# Shaping a minibinder against a NifU family protein

The starting design is a 92-residue helical minibinder that rests its second and third helices against a NifU family protein from Actinomycetota.

Target sequence: MSGRRQPDIESVVSALHPFSSGLEADGYTLQVGLADGEGLCVEIVAGPEACEDCLIPKEMFTQMIVSTLDSKGLAFERVTLVYPNDRN

Starting binder: NLIEEIKERLQEIFKIFKKHRKIKLFIIFIITKIEDGNELDKEKLEDIFETDFEYYIKWLKKRDENEEEIKEIKYIFEQVLDMFLEILEEKQ

Predicted complex (target, then binder):
């Protein structure tokens, strides 16, 4: 692919598709959005059948997401992962 | 066909350890790195497993002290690592 400088959302969705596919099987939906300051926000939404305490630790999954995006040349300055039970 | 071998071996592991399905995301991560053609050798793979395994165990101990669960997770990580190491060596 040509020398694109900023990742677009479509490329990020494609890169994270293996994760989103695996999460859907467990009743979770993975949503991505661009945040201010060239950041990426990844949100995990629990469906009615999802086990709320069955996700791996957030820091662990965050590092996997960052590593995957880096490997595909889609690095972001900041990646934020939001789990369904984040208190905020 | 590397990915099909992974899928077959994973089915056998999760027949035994159905309740540990949440580590599926970690396995997907490893598969994704292999599919991308990243330079993944034995040392890098072992380092990834060691780092993530130690973090996961510390996280489990903080929430719950079930020794049997820790032994099962340790066994699963060892089996999955052995599987991927075998596949990497066959690739050569």
């Amino acid at each position: 692919m040509s020398g694109r400088r900023q990742p677009d959302i479509e490329s990020v969705v494609s890169a994270l598709h293996p994760f989103s596919s695996g999460l859907e099987a467990d009743g979770y939906t993975l949503q991505v959005g661009l945040a201010d300051g060239e950041g990426l926000c990844v949100e995990i939404v629990a469906g009615p059948e999802a086990c709320e305490d069955c996700l791996i630790p957030k820091e662990m999954f965050t590092q996997m997401i960052v590593s995957t995006l880096d490997s595909k040349g889609l690095a972001f300055e900041r990646v934020t992962l939001v789990y369904p039970n984040d208190r905020n | 066909n590397l990915i099909e071998e992974i899928k077959e071996r994973l089915q056998e592991i999760f027949k035994i350890f159905k309740k540990h399905r949440k580590i599926k995301l970690f396995i997907i991560f490893i598969i994704t790195k292999i599919e991308d053609g990243n330079e993944l050798d034995k040392e890098k793979l072992e380092d990834i497993f060691e780092t993530d395994f130690e973090y996961y165990i510390k996280w489990l101990k903080k929430r719950d002290e079930n020794e049997e669960e820790i032994k099962e997770i340790k066994y699963i990580f060892e089996q999955v690592l052995d599987m991927f190491l075998e596949i990497l060596e066959e690739k050569q």

Binder helix 2 lays L25, F26, I28 and F29 across a hydrophobic patch that includes target F19, L23, F61 and M64. On either side, binder K24 and D36 form salt bridges with target D26 and K72. Helix 3 brings Y55, Y56 and W59 to the area around target P57 and M60.

All structures and binding effects here are computed, not measured. Each round edits the parent, the best design so far, and only predicted improvements carry forward.

## The start of helix 2

Q: With Q11→E and I23→M, does the binder hold the target any differently?

A: Yes, it is predicted to hold better, and this becomes the parent. Neither new residue makes steady contact, though binder I23 previously grazed target I56. Among other shifts, binder I3 and K7 reach target P18 and S21, while binder K33 loses its hydrogen bonds. The benefit may be indirect, and neither edit can be credited alone.

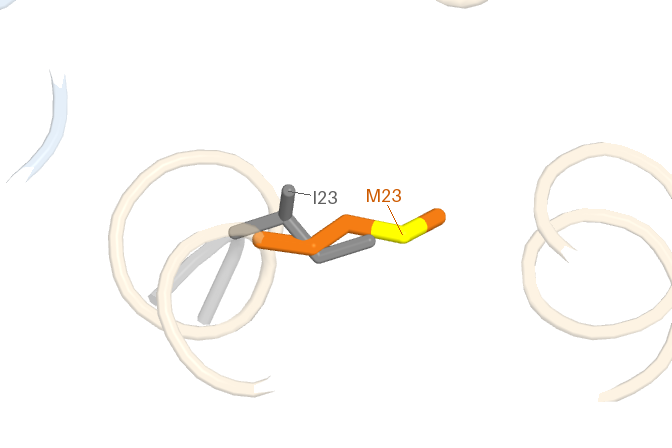
I23→M has no target residue near enough to draw; close-ups show old side chains in gray, new ones in orange and target residues in blue. Here and below, any dashes link polar atoms that lie close in one sampled model; some don't hold up in repeat predictions, and the text doesn't count them.

Q: Consider R21→K. Does it raise, lower or preserve binding?

A: It lowers predicted binding. Lysine still touches target C54 but loses arginine's salt bridge to target D26. In this parent, the shorter side chain may place its charge less well.

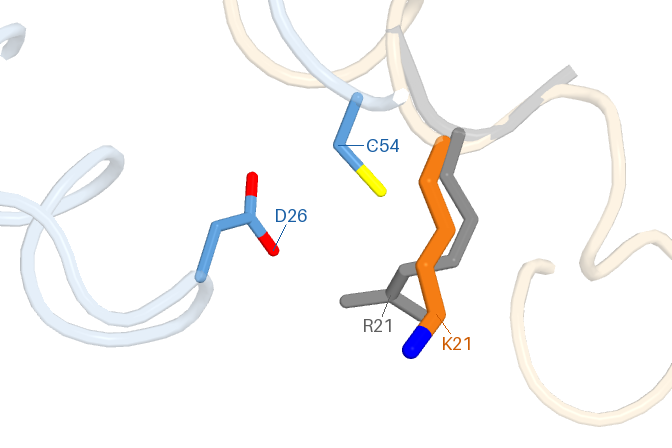
R21→K beside target D26 and C54.

## The aromatic face of helices 2 and 3

Q: Is W59→T tolerated without loss of affinity?

A: Yes, computed affinity is about unchanged, so the parent stays. Threonine gives up target P57 but keeps M60, suggesting that the large tryptophan ring is dispensable.

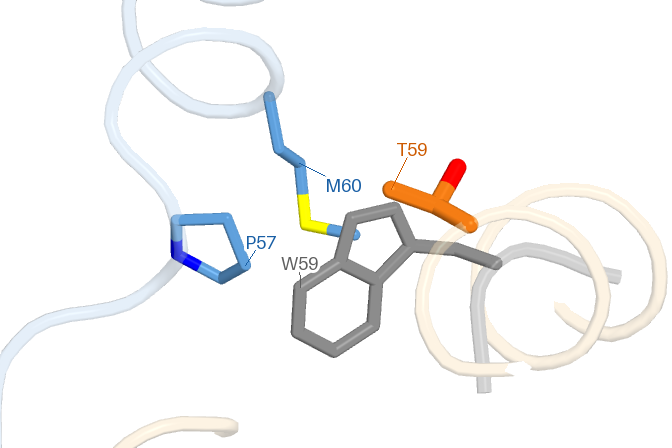
W59→T beside target P57 and M60.

Q: Do F29→Y and Y55→A change the binder's hold?

A: Yes, the modelled hold weakens. Binder Y29 keeps the old packing and adds a hydrogen bond to target S67. Alanine at 55, however, loses both the contact with target M60 and the hydrogen bond to Q63. That loss is a plausible cause, though the edits are not separated.

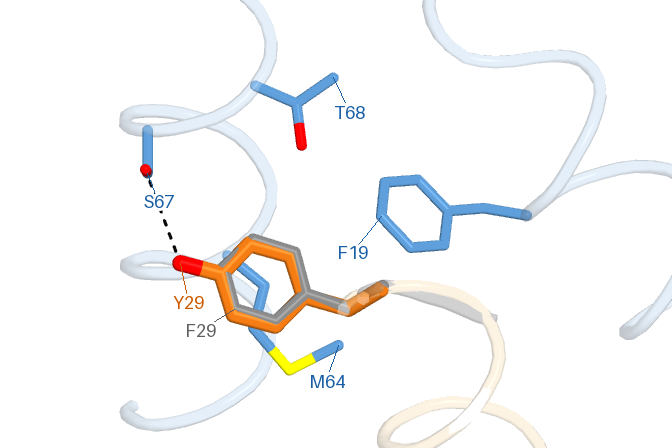
F29→Y among target F19, M64, S67 and T68.

Q: What do Y55→L and W59→I together do to binding?

A: They lower it in the prediction. Binder I59 retains target P57 and M60, whereas binder L55 has no lasting contact. Since position 59 tolerates threonine, the missing tyrosine is the likelier cause: leucine has neither its reach nor its hydroxyl.

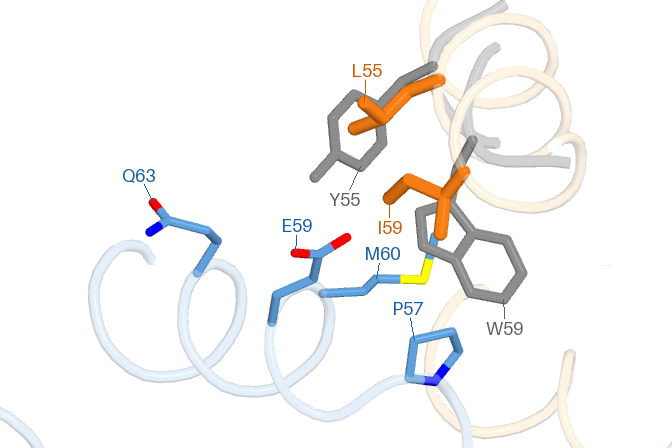
Y55→L and W59→I with target P57, E59, M60 and Q63.

Q: Can the binder take K7→S and F29→Q without losing affinity?

A: No, predicted affinity falls sharply. Serine drops the hydrogen bond to target S21. Glutamine still meets target F19 and M64 but loses S67. Placing a polar amide against those oily side chains probably costs hydration with little in return, although both edits may contribute.

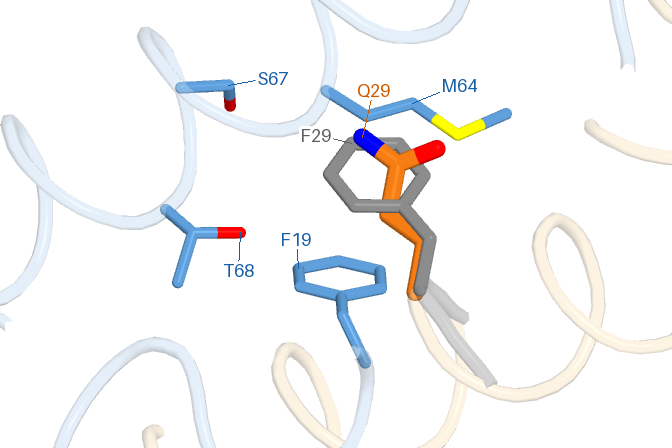
F29→Q among target F19, M64, S67 and T68.

Q: If we swap in D36→N and W59→T, is the hold any different?

A: Not really; it is computed to be much the same, and neither edit is kept. Neutral asparagine loses the salt bridge to target K72 but still hydrogen-bonds to target S71, so that charge pair seems optional. Threonine again releases target P57, which binder L60 now touches.

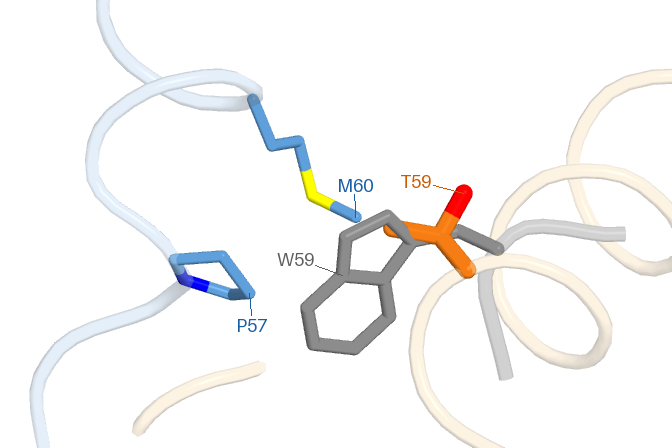
W59→T near target P57 and M60.

Q: Consider Y56→R. Which way does binding go, if either?

A: Predicted binding drops steeply. Tyrosine lies against target M60, while arginine shifts to M64, and binder Y55 loses M60 as well. A flexible, charged side chain appears to be a poor substitute for a ring on this methionine surface.

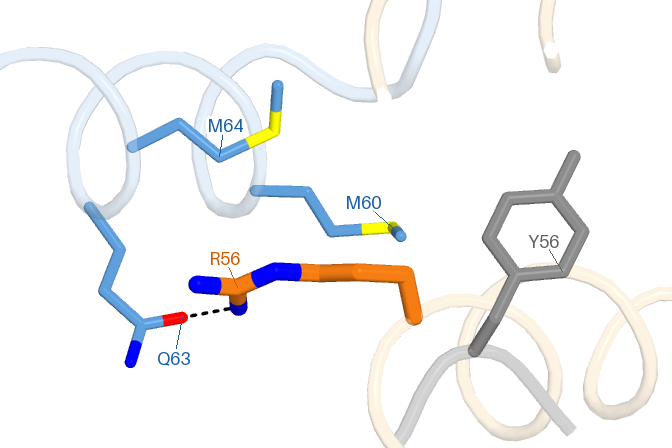
Y56→R with target M60, Q63 and M64.

## Along helix 2, from the target's cysteine loop to its hydrophobic patch

Q: Are K22→A and F26→H tolerated?

A: No, modelled affinity is lost. Alanine preserves the contacts with target C54 and I56, but histidine keeps only M64 of the two target methionines. Binder helix 1 also loses target P18 and S21. The more polar ring's departure from M60 may explain the result, but it is not tested alone.

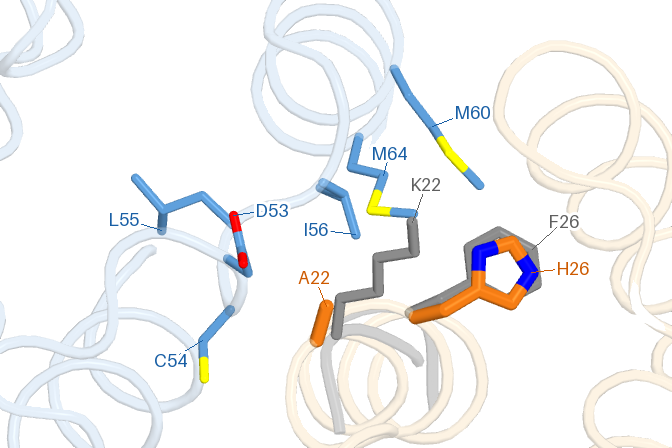
K22→A and F26→H with target D53, C54, L55, I56, M60 and M64.

Q: Does the binder hold differently with L25→F and R63→L?

A: Yes, it is predicted to hold far less well. Binder L25 nestles among target F19, L23, I56 and F61. Phenylalanine loses F19 and F61 and meets G22, as though too bulky to sit as deeply. Binder L63, in a loop, settles against target P57, while helices 1 and 3 lose contacts. Poor fit at 25 is the likely, though unproven, cause.

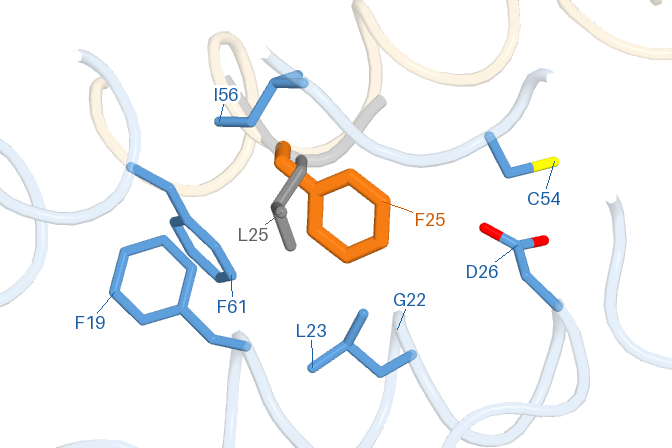
L25→F among target F19, G22, L23, D26, C54, I56 and F61.

Q: Does T32→I raise, lower or preserve binding?

A: It raises predicted binding and joins the parent. Threonine touches only target P18, whereas isoleucine also reaches F19 and T68. Replacing a hydroxyl with a larger hydrocarbon branch probably extends the helix's hydrophobic stripe. The gain comes despite binder W59 leaving target P57.

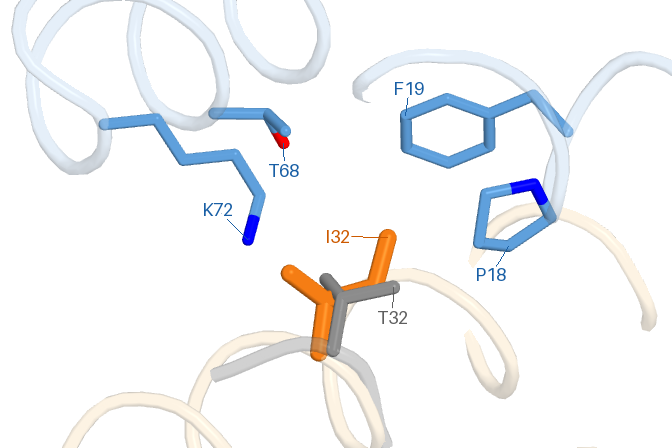
T32→I with target P18, F19, T68 and K72.

Q: Are K7→Y and K22→P tolerated without loss of affinity?

A: Yes, computed affinity even improves, and both carry forward. Position 7 trades its hydrogen bond to target S21 for packing against target P18, which binder I3 leaves. Proline keeps lysine's contacts with target C54, L55 and I56, and may stiffen this early part of helix 2. Either edit could supply the gain.

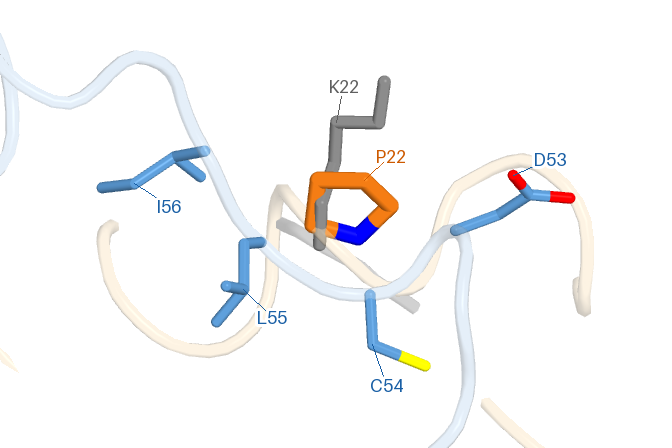
K22→P beside target D53, C54, L55 and I56.

Q: With L25→M and F29→R, does the hold change?

A: Yes, it is expected to weaken. Both residues keep their partners. Methionine adds target G22, and arginine hydrogen-bonds to target S67 and T68, so the contacts alone do not explain the loss. Burying a charge beside target F19 and M64 may cost more than those bonds repay, and methionine's flexibility could also contribute.

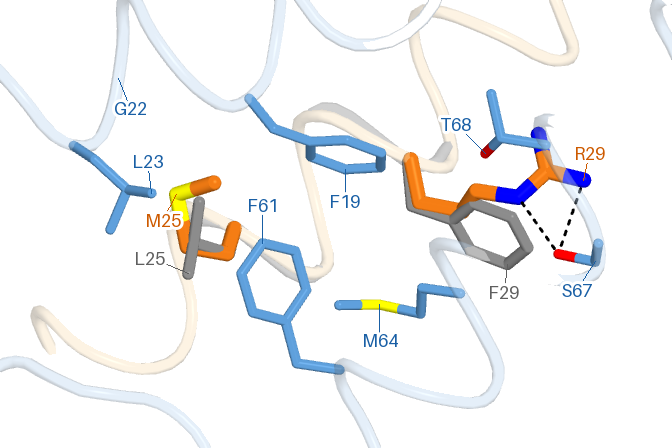
L25→M and F29→R with target F19, G22, L23, F61, M64, S67 and T68.

Q: Consider R21→K on the present parent. What happens to binding?

A: Predicted binding is roughly preserved, and arginine stays. Both side chains touch target C54, but now it is lysine that bridges to target D26, while arginine does not. The contrast with the earlier round suggests that this edge position depends on its surroundings, and that a new salt bridge need not help.

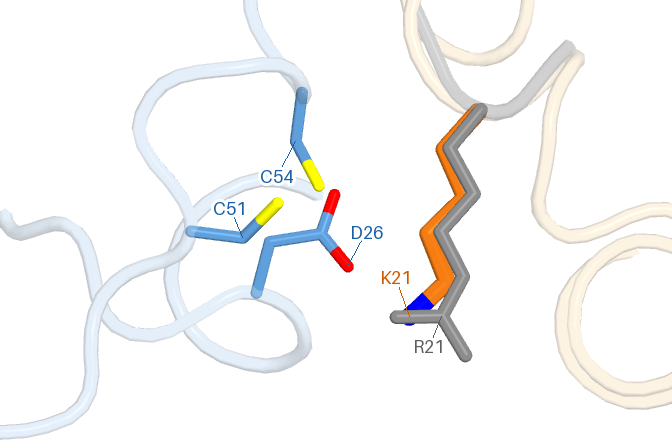
R21→K with target D26, C51 and C54.

Q: Are I32→V and R63→Y tolerated?

A: No, computed affinity declines. Valine, one carbon shorter, keeps target P18 but no longer reaches F19. Tyrosine rests on target P57, which arginine only brushed. Losing F19 fits the lesson of T32→I, although the loop edit may share responsibility.

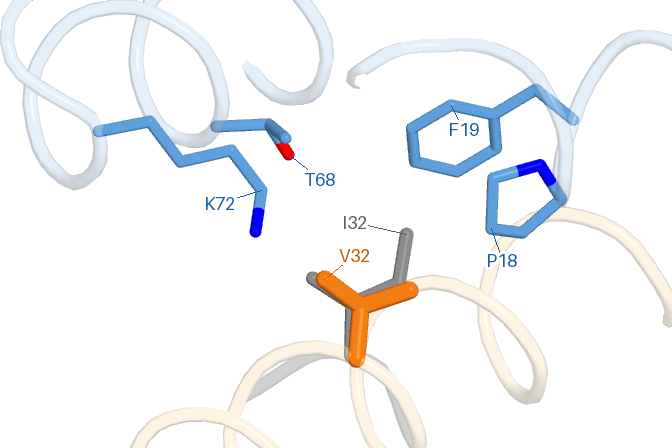
I32→V with target P18, F19, T68 and K72.

Q: If we swap in F26→L, does the binder hold any differently?

A: Yes, its predicted hold is much weaker. Leucine contacts target M64 instead of M60, and histidine here also lacked M60. Hydrophobicity alone seems insufficient; phenylalanine's size and flat face probably suit that methionine.

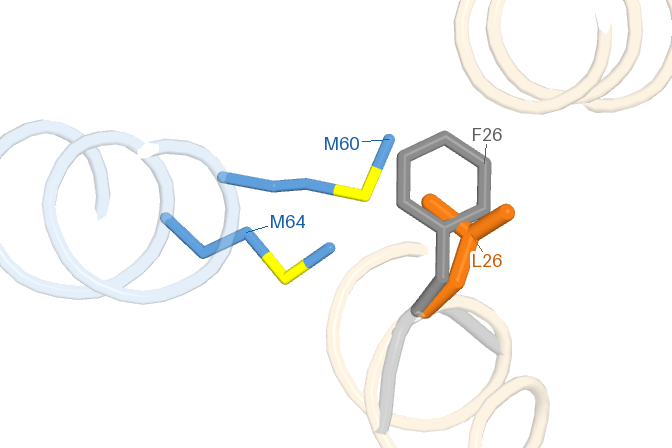
F26→L beside target M60 and M64.

## The whole interface

The best design carries K7→Y, Q11→E, K22→P, I23→M and T32→I. It is predicted to bind far better than the start, with a confidently modelled interface.

Final binder: NLIEEIYERLEEIFKIFKKHRPMKLFIIFIIIKIEDGNELDKEKLEDIFETDFEYYIKWLKKRDENEEEIKEIKYIFEQVLDMFLEILEEKQ

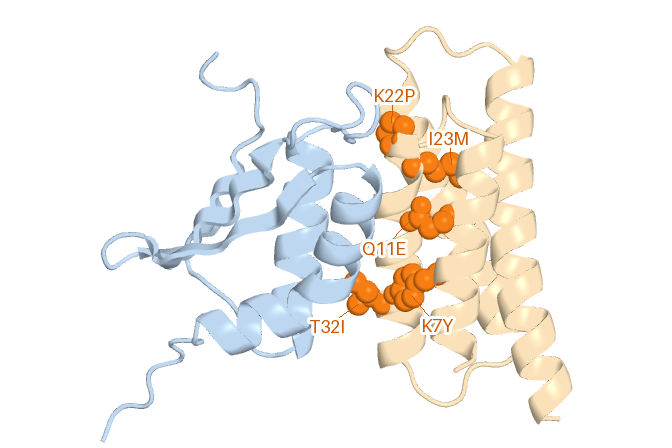
The final complex, with the target in pale blue, the binder in pale orange and side chains that differ from the start as orange spheres.

The predictions favor a hydrophobic stripe along binder helix 2: leucine at 25 among target F19, L23, I56 and F61, phenylalanine at 29 against F19 and M64, and isoleucine at 32 reaching P18 and F19. They also favor covering target M60 with binder F26, Y56 and Y55, the last also hydrogen-bonding to target Q63. Single edits support the choices at 26, 32 and 56, while those at 25, 29 and 55 rest on paired edits.

Binder positions 36 and 59 are more forgiving, and proline is accommodated at 22. The changes to avoid appear to be extra bulk at 25, a charge or amide at 29, a shorter side chain at 32, and replacement of the rings at 26, 55 or 56.